The target is a bacterial HEAT repeat domain-containing protein.

Target sequence: MQGELKEMIADFMQKGFLENMIDMFKHDTSLYSITGDLLRDERVRVRIGVAALLEELQKERPLEARLALTSLLPLLRDNNPAVRGDAAYLIATVGGREGLESLKPLLNDPEPQVAEIVRDILDEE

Starting nanobody, numbered sequentially along the chain: QLQLVESGGGLVQAGGSMRLSCAASRNINLYAMGWHRQAPGKQRELVAKIYYDVTDYADSVKGRFTISRDNTKNTVYLQMNSLKVEDTAVYYCAAAPLNGKPKYWGQGTQVTVSS

The two are predicted to dock like this:
Amino acid sequence: MQGELKEMIADFMQKGFLENMIDMFKHDTSLYSITGDLLRDERVRVRIGVAALLEELQKERPLEARLALTSLLPLLRDNNPAVRGDAAYLIATVGGREGLESLKPLLNDPEPQVAEIVRDILDEE
Amino acid sequence: QLQLVESGGGLVQAGGSMRLSCAASRNINLYAMGWHRQAPGKQRELVAKIYYDVTDYADSVKGRFTISRDNTKNTVYLQMNSLKVEDTAVYYCAAAPLNGKPKYWGQGTQVTVSS
């Protein structure tokens, strides 16, 4: 039952129904807890959709968008460097100062591209 | 610092084809790569973007332009077919993390389409 909601949201993201997803998250902030799982989805369009969603919610509801931080933080230790890089970008987008602090260890990430992404983020701050 | 160098621009007749290349100074696997263009008197606009195997195109070029990448050569391509005079612009290669704002830009290559 609860997995059906997550899968429906992933399907909407793959189909590009961004405005629907924005409205759902504004109405039910408990949905922020699934963003980490969505960023691990094997479908690249789902991961792109999560990024677009969080960028818009950060503009409109920054205090609520911070709620995604808890579900994104574990992804900084994912075995897949693509997941770590994507998570770093999104944590920088919605996580405020706490998020930026959490990225600092990844300056030494074994994947050079992840370290570069984090370096660029922290230099812009 | 990641450096991007475009090549392949020039003069082409309307209806013709042209292929642009963007060489990156290092691995670009984790970046979203894109082509933007700026025509005289207009704002720079996204033309095409590729992230892993997902591509997106501006409506004005769909069906005519194809973006691709060869990660073993750290190179991104833009194949432009059925060119129109309104495609005349300076074309820029760009790199961004995920779906973010471009961080790295090339210097641009001129494409001129004559009737």

All structures and binding outcomes here come from computation, and none is a measurement.

Problem: With the starting nanobody as the reference, what does L30N+Y31M+L98G+K103R, in CDR1 and CDR3, do?

Solution: Predicted binding is far weaker. In the reference, L30 and Y31 cover target I117, L98 lies against target A51, D86, Y89 and L90, and K103 pairs with target E124. The new design cannot be placed reliably, so its contacts are unknown. Losing both leucines plausibly removes too much hydrophobic surface.

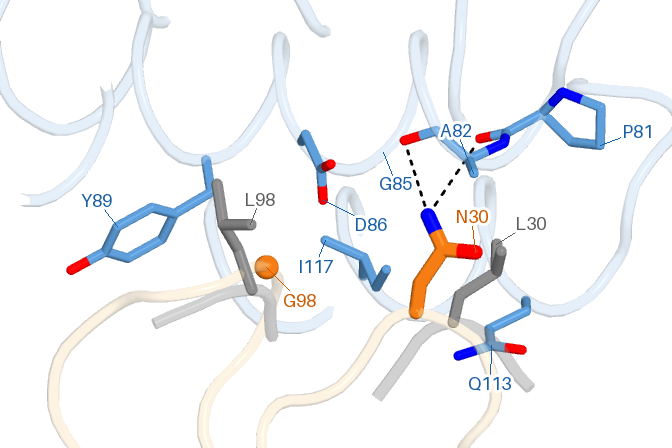
L30N and L98G are shown near target A82, D86, Y89 and Q113, with old side chains gray, new ones orange and target residues blue. In every panel, a dashed line is a polar contact in that particular model; a bond that most other predictions lack is treated as absent in the text.

Problem: How does Y51F+D53L+N99K, in CDR2 and CDR3, compare?

Solution: It is inferior by the score. The nanobody docks differently, and F51, lacking the tyrosine hydroxyl, loses the hydrogen bond to target D86. L53 now meets target R45, while position 99 moves from target I48 to T93. The hydroxyl may help fix the original orientation, though its effect is not isolated.

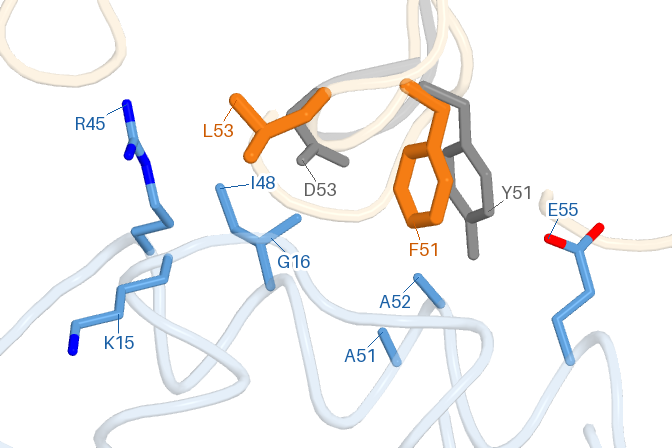
Y51F and D53L appear near target R45, I48, A51 and A52, with the old binder laid onto the new pose.

Problem: What follows from P97F+L98I, side by side in CDR3?

Solution: Predicted binding is stronger, and this design becomes the reference. Where P97 rests only on target Y89, F97 also reaches I117 and I121. I98 keeps the leucine's contacts with target A51, D86 and Y89, trading L90 for R47 and I48. Nearby, binder N99 gains a hydrogen bond to target E55. The aromatic ring probably fills a hydrophobic patch too broad for proline, but either change could contribute.

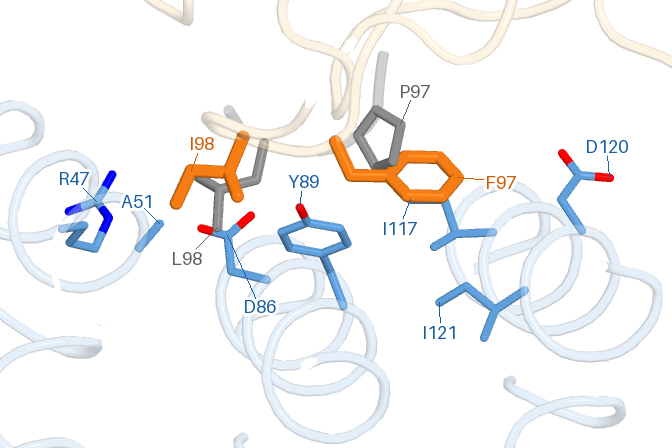
L98I and P97F are drawn with target R47, A51, D86, Y89, I117 and I121.

Problem: Where does N29G+A32L+F97P, in CDR1 and CDR3, stand?

Solution: By the score, it is inferior to the reference. G29 preserves the backbone hydrogen bond to target Q113, although binder N27 loses its own, and position 32 has no lasting target contact in either form. Proline at 97 gives up target I117 and I121, which seems the likeliest cost.

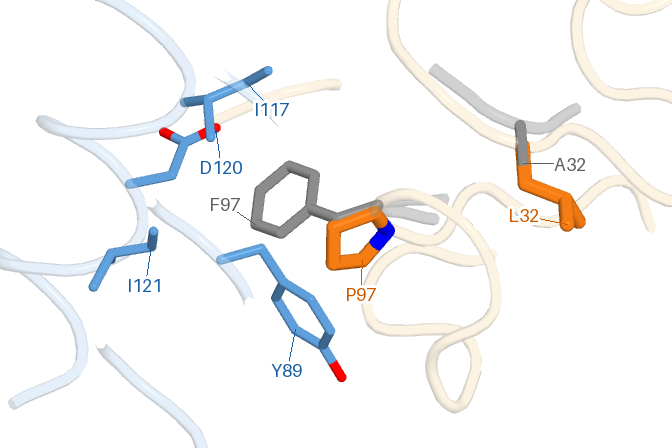
F97P and A32L are shown with target Y89, I117, D120 and I121.

Problem: What happens with Y31A+Y51N, in CDR1 and CDR2?

Solution: The result is weaker predicted binding. A31 no longer reaches target I117. N51 still touches target I48 but loses V44 and the hydrogen bond to D86. Asparagine is polar, yet apparently too short to replace a tyrosine here. Either missing ring could account for the decline.

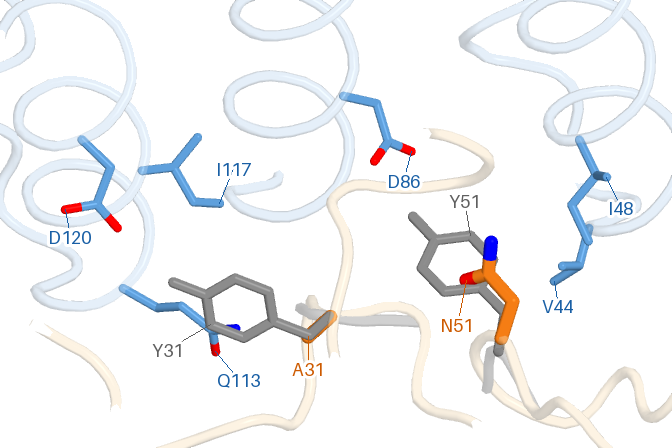
Y51N and Y31A appear with target V44, I48, D86, Q113 and I117.

Problem: How does L30N+F97P, in CDR1 and CDR3, fare?

Solution: This design is far inferior by the score. P97 again retreats to target Y89. Replacing a leucine that lies on target A82, Q113 and I117, N30 adds hydrogen bonds to D86 and the A82 backbone, but binder N27 and N29 lose their backbone bonds to Q113. Burying an amide means stripping away its water, and the new bonds may not repay that cost.

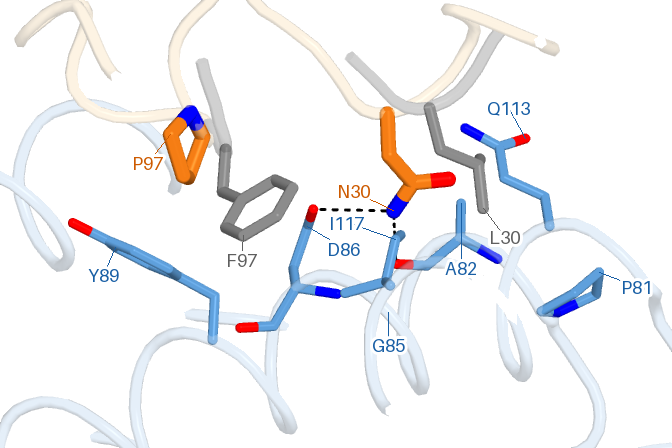
L30N and F97P are drawn near target A82, D86, Y89, Q113 and I117.

Problem: What about N29D+L30S+F97P+G100A, in the same loops?

Solution: Predicted binding is much weaker. S30 retains target A82 and a hydrogen bond to Q113 but loses I117, and D29 only grazes Q113. P97 cannot reach target I121, while A100 exchanges a backbone bond to target E55 for contact with Y89. Shrinking both 30 and 97 probably leaves the hydrophobic surface poorly covered.

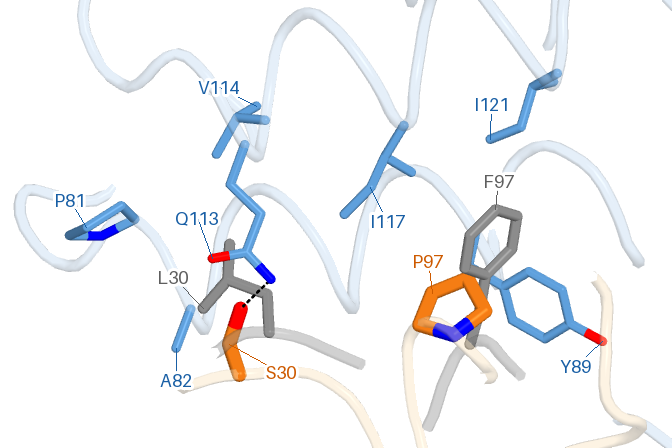
L30S and F97P are shown among target A82, Y89, Q113, I117 and I121.

Problem: What is the effect of Y52L+N99I+K103R, in CDR2 and CDR3?

Solution: The design is superior by the score and takes over as the reference. I99 gives up the asparagine's hydrogen bond to target E55 but lies along I48, A51, A52 and E55, a largely nonpolar helix face that plausibly suits isoleucine. L52 keeps target V44 while losing A82, and R103 lacks the lysine's salt bridge to target E124. Position 99 offers the clearest explanation, without being tested alone.

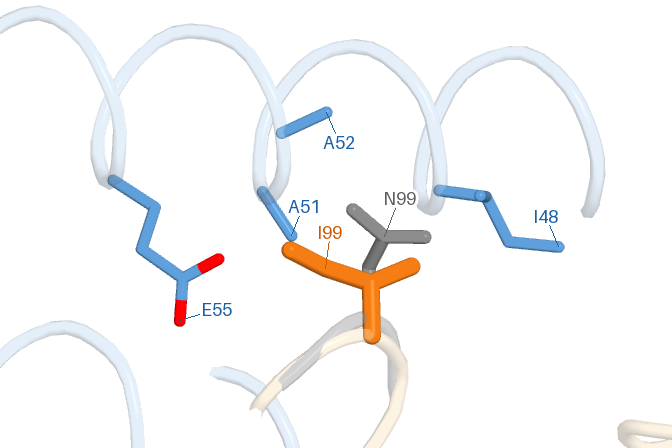
N99I is shown beside target I48, A51, A52 and E55.

Problem: What comes of Y51M+V54F+I98H+R103Y, also in CDR2 and CDR3?

Solution: Far weaker binding is predicted. The nanobody shifts, M51 loses target D86, and F54 keeps only R45 of the valine's target partners V44, R45 and I48. H98 hydrogen-bonds to target D86 but leaves I48, A51 and Y89. Y103 gains extensive contacts around target D120 and E124, which apparently cannot offset the disturbed center.

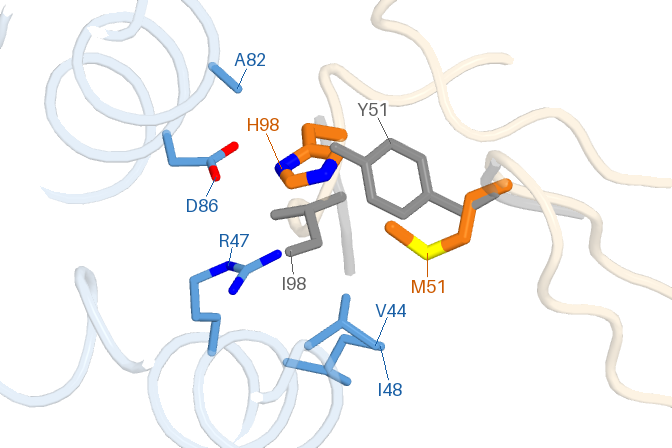
I98H and Y51M appear near target V44, I48, A82 and D86, with the old binder laid onto the new pose.

Problem: How does T55Y+G100V, in CDR2 and CDR3, turn out?

Solution: It comes out inferior by the score. Y55 loses the threonine's backbone hydrogen bond to target R45. V100 presses on target E55 and Y89, which glycine hardly reaches, but its neighbor I99 loses E55. The added bulk may displace existing contacts.

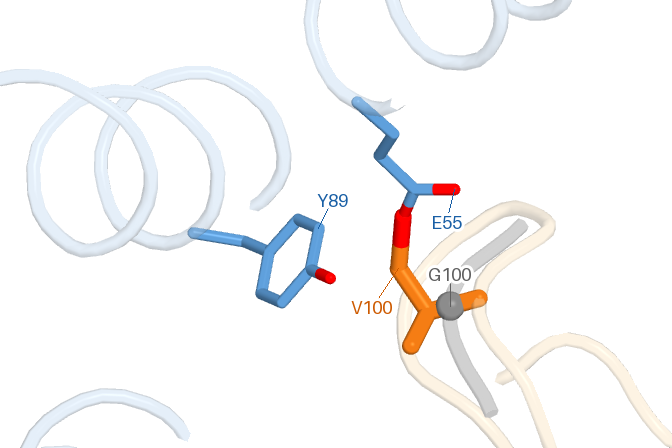
G100V is drawn with target E55 and Y89.

Problem: What does N27H+N29T+L30H+G100N, in CDR1 and CDR3, bring?

Solution: Predicted binding becomes much weaker. H27 and T29 lose the hydrogen bonds that both asparagines make to target Q113, and H30 loses the leucine's contacts with target P81 and I117. N100 adds a hydrogen bond to target E55, but the loosening of CDR1 probably outweighs it.

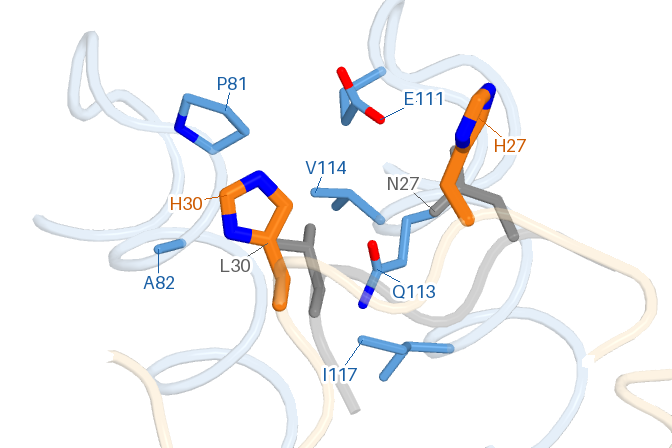
L30H and N27H are shown near target P81, A82, Q113 and I117.

Problem: Where does N29D+I98Y+G100A, in CDR1 and CDR3, land?

Solution: By the score, it is far inferior. D29 keeps the backbone bond to target Q113, and A100 meets target Y89. Y98 gains a hydrogen bond to the backbone of target R47 but loses I48, while binder Y51 fits less closely against target D86. Tyrosine may be too bulky at 98, although these modest differences do not fully explain so large a drop.

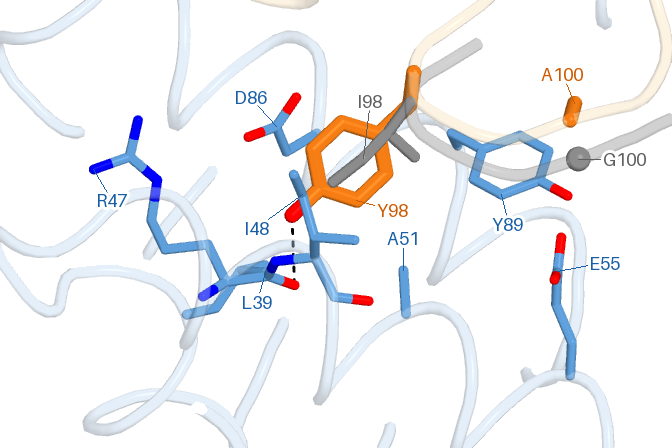
I98Y and G100A appear with target R47, I48, A51, E55, D86 and Y89.

Problem: How does Y51N+L52I+I98H+Y104H, in CDR2 and CDR3, perform?

Solution: Its predicted binding is far weaker. I52 and H104 preserve the contacts with target V44 and D120, respectively. N51, however, only brushes target I48, and H98 bonds to target D86 while abandoning I48, A51 and Y89. As before, a bond from histidine to D86 seems a poor substitute for the fit of Y51 and I98.

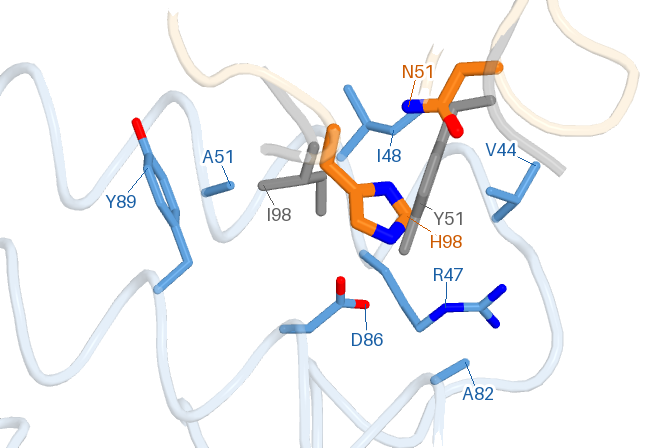
I98H and Y51N are drawn among target V44, I48, A51, D86 and Y89.

Problem: What results from R26K+A32N+T55Q+A96G, across all three CDRs?

Solution: Stronger binding is predicted, making this the reference. K26 keeps the arginine's salt bridge to target E116 but not to D120, which now pairs with binder R103. Q55 preserves the backbone bond to target R45, and binder I99 takes over target Y89 from I98. Positions 32 and 96 make no persistent target contact before or after. They may adjust loop shape, but the contacts leave the cause unclear.

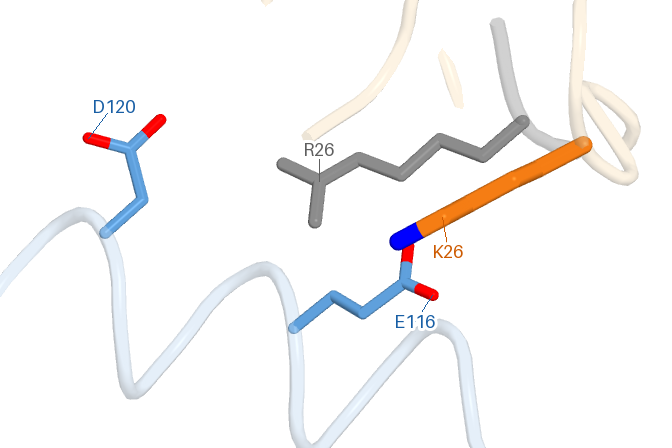
R26K is shown with target E116 and D120.

Problem: What happens under I28N+L30R+D53L+Q55D, in CDR1 and CDR2?

Solution: The design is far inferior by the score. No dependable placement emerges, so only the old contacts offer clues. I28 and D53 scarcely meet the target, and Q55 bonds through its backbone, whereas L30 nestles against target P81, A82 and Q113. A long, charged arginine at that site is a reasonable suspect.

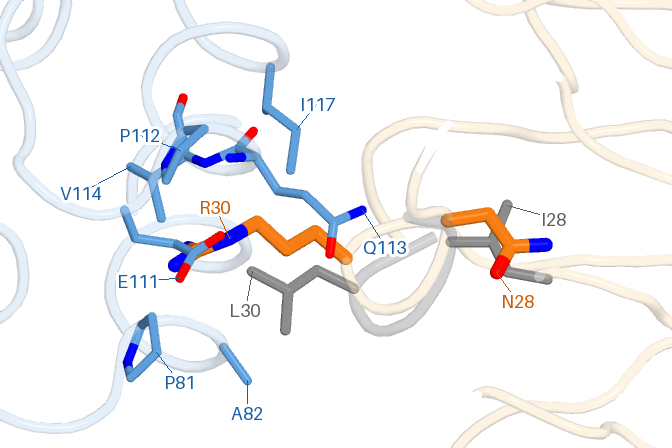
L30R and I28N appear near target P81, A82 and Q113, with the variant laid onto the reference's pose.

Problem: How does L30N+Q55T, in CDR1 and CDR2, compare?

Solution: Predicted binding is much weaker. T55 keeps the backbone bond to target R45, and N30 keeps target A82 and Q113 but loses P81. Binder R103 also loses its salt bridge to target D120. Since earlier references carry T55, and every design replacing L30 falls sharply, the leucine's removal is the more likely cause.

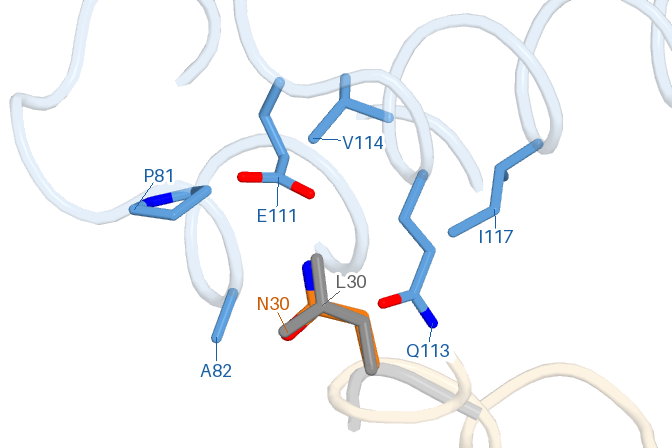
L30N is drawn near target P81, A82, Q113 and I117.

Problem: What does V54N+I99W+R103Y, in CDR2 and CDR3, do?

Solution: It is far inferior to the reference by the score. N54 loses the valine's contact with target R45, and binder Q55 loses its backbone bond there. W99 covers much the same helix face as isoleucine and adds a hydrogen bond to target E55. Y103 still hydrogen-bonds to target D120 and E124 but cannot form salt bridges. The losses at R45 and of charge pairing may outweigh the added surface.

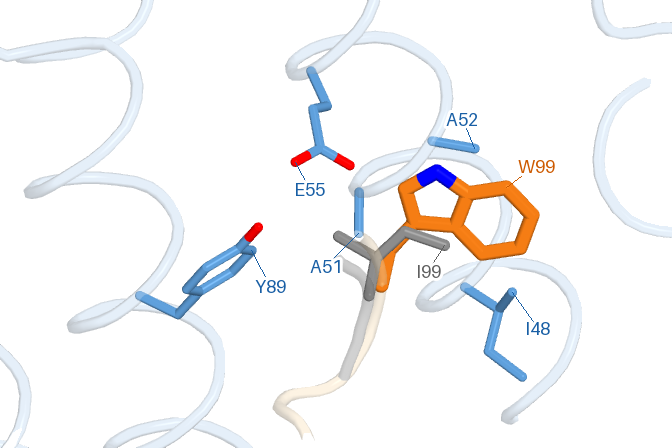
I99W is shown beside target I48, A51, A52, E55 and Y89.

The best design overall carries R26K+A32N+Y52L+T55Q+A96G+P97F+L98I+N99I+K103R. It is far superior to the start by the score, and its interface is predicted with confidence.

Final sequence: QLQLVESGGGLVQAGGSMRLSCAASKNINLYNMGWHRQAPGKQRELVAKIYLDVQDYADSVKGRFTISRDNTKNTVYLQMNSLKVEDTAVYYCAAGFIIGKPRYWGQGTQVTVSS

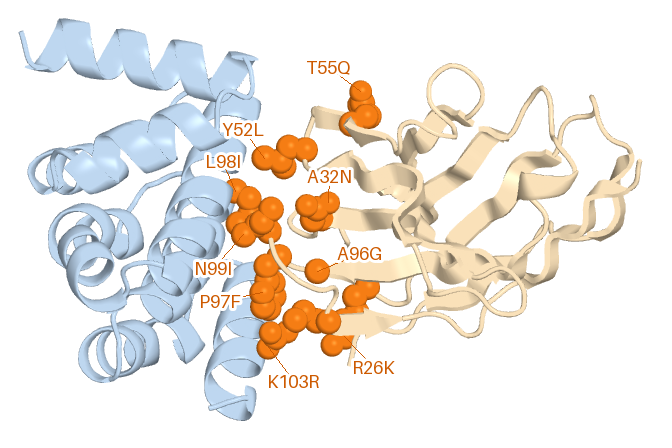
The whole final complex shows the target in pale blue, the binder in pale orange and the side chains that differ from the start as orange spheres.

What does this target want from a binder? The predictions favor hydrophobic side chains fitted to its helices. In CDR3, that means aromatic F97 across target Y89, I117 and I121, aliphatic I98 against target R47, I48, A51 and D86, and I99 along target A51, A52 and E55. In CDR1, they favor L30 beside target P81 and A82, with the loop's backbone bonded to Q113. In CDR2, Y51 supplies a ring for target V44 and I48 and a hydroxyl for D86, while compact V54 covers V44, R45 and I48.

Around these, the favored design pairs opposite charges: binder K26 with target E116, binder D56 with target R45, and binder R103 with target D120 and E124.

The predictions disfavor designs with polar or charged residues at binder position 30, replacements for Y51 or V54, a return to proline at 97, or glycine, histidine or tyrosine at 98. No design replacing G100 improves either. Because the changes always come in groups, these preferences are inferences, but new hydrogen bonds repeatedly fail to make up for lost hydrophobic fit.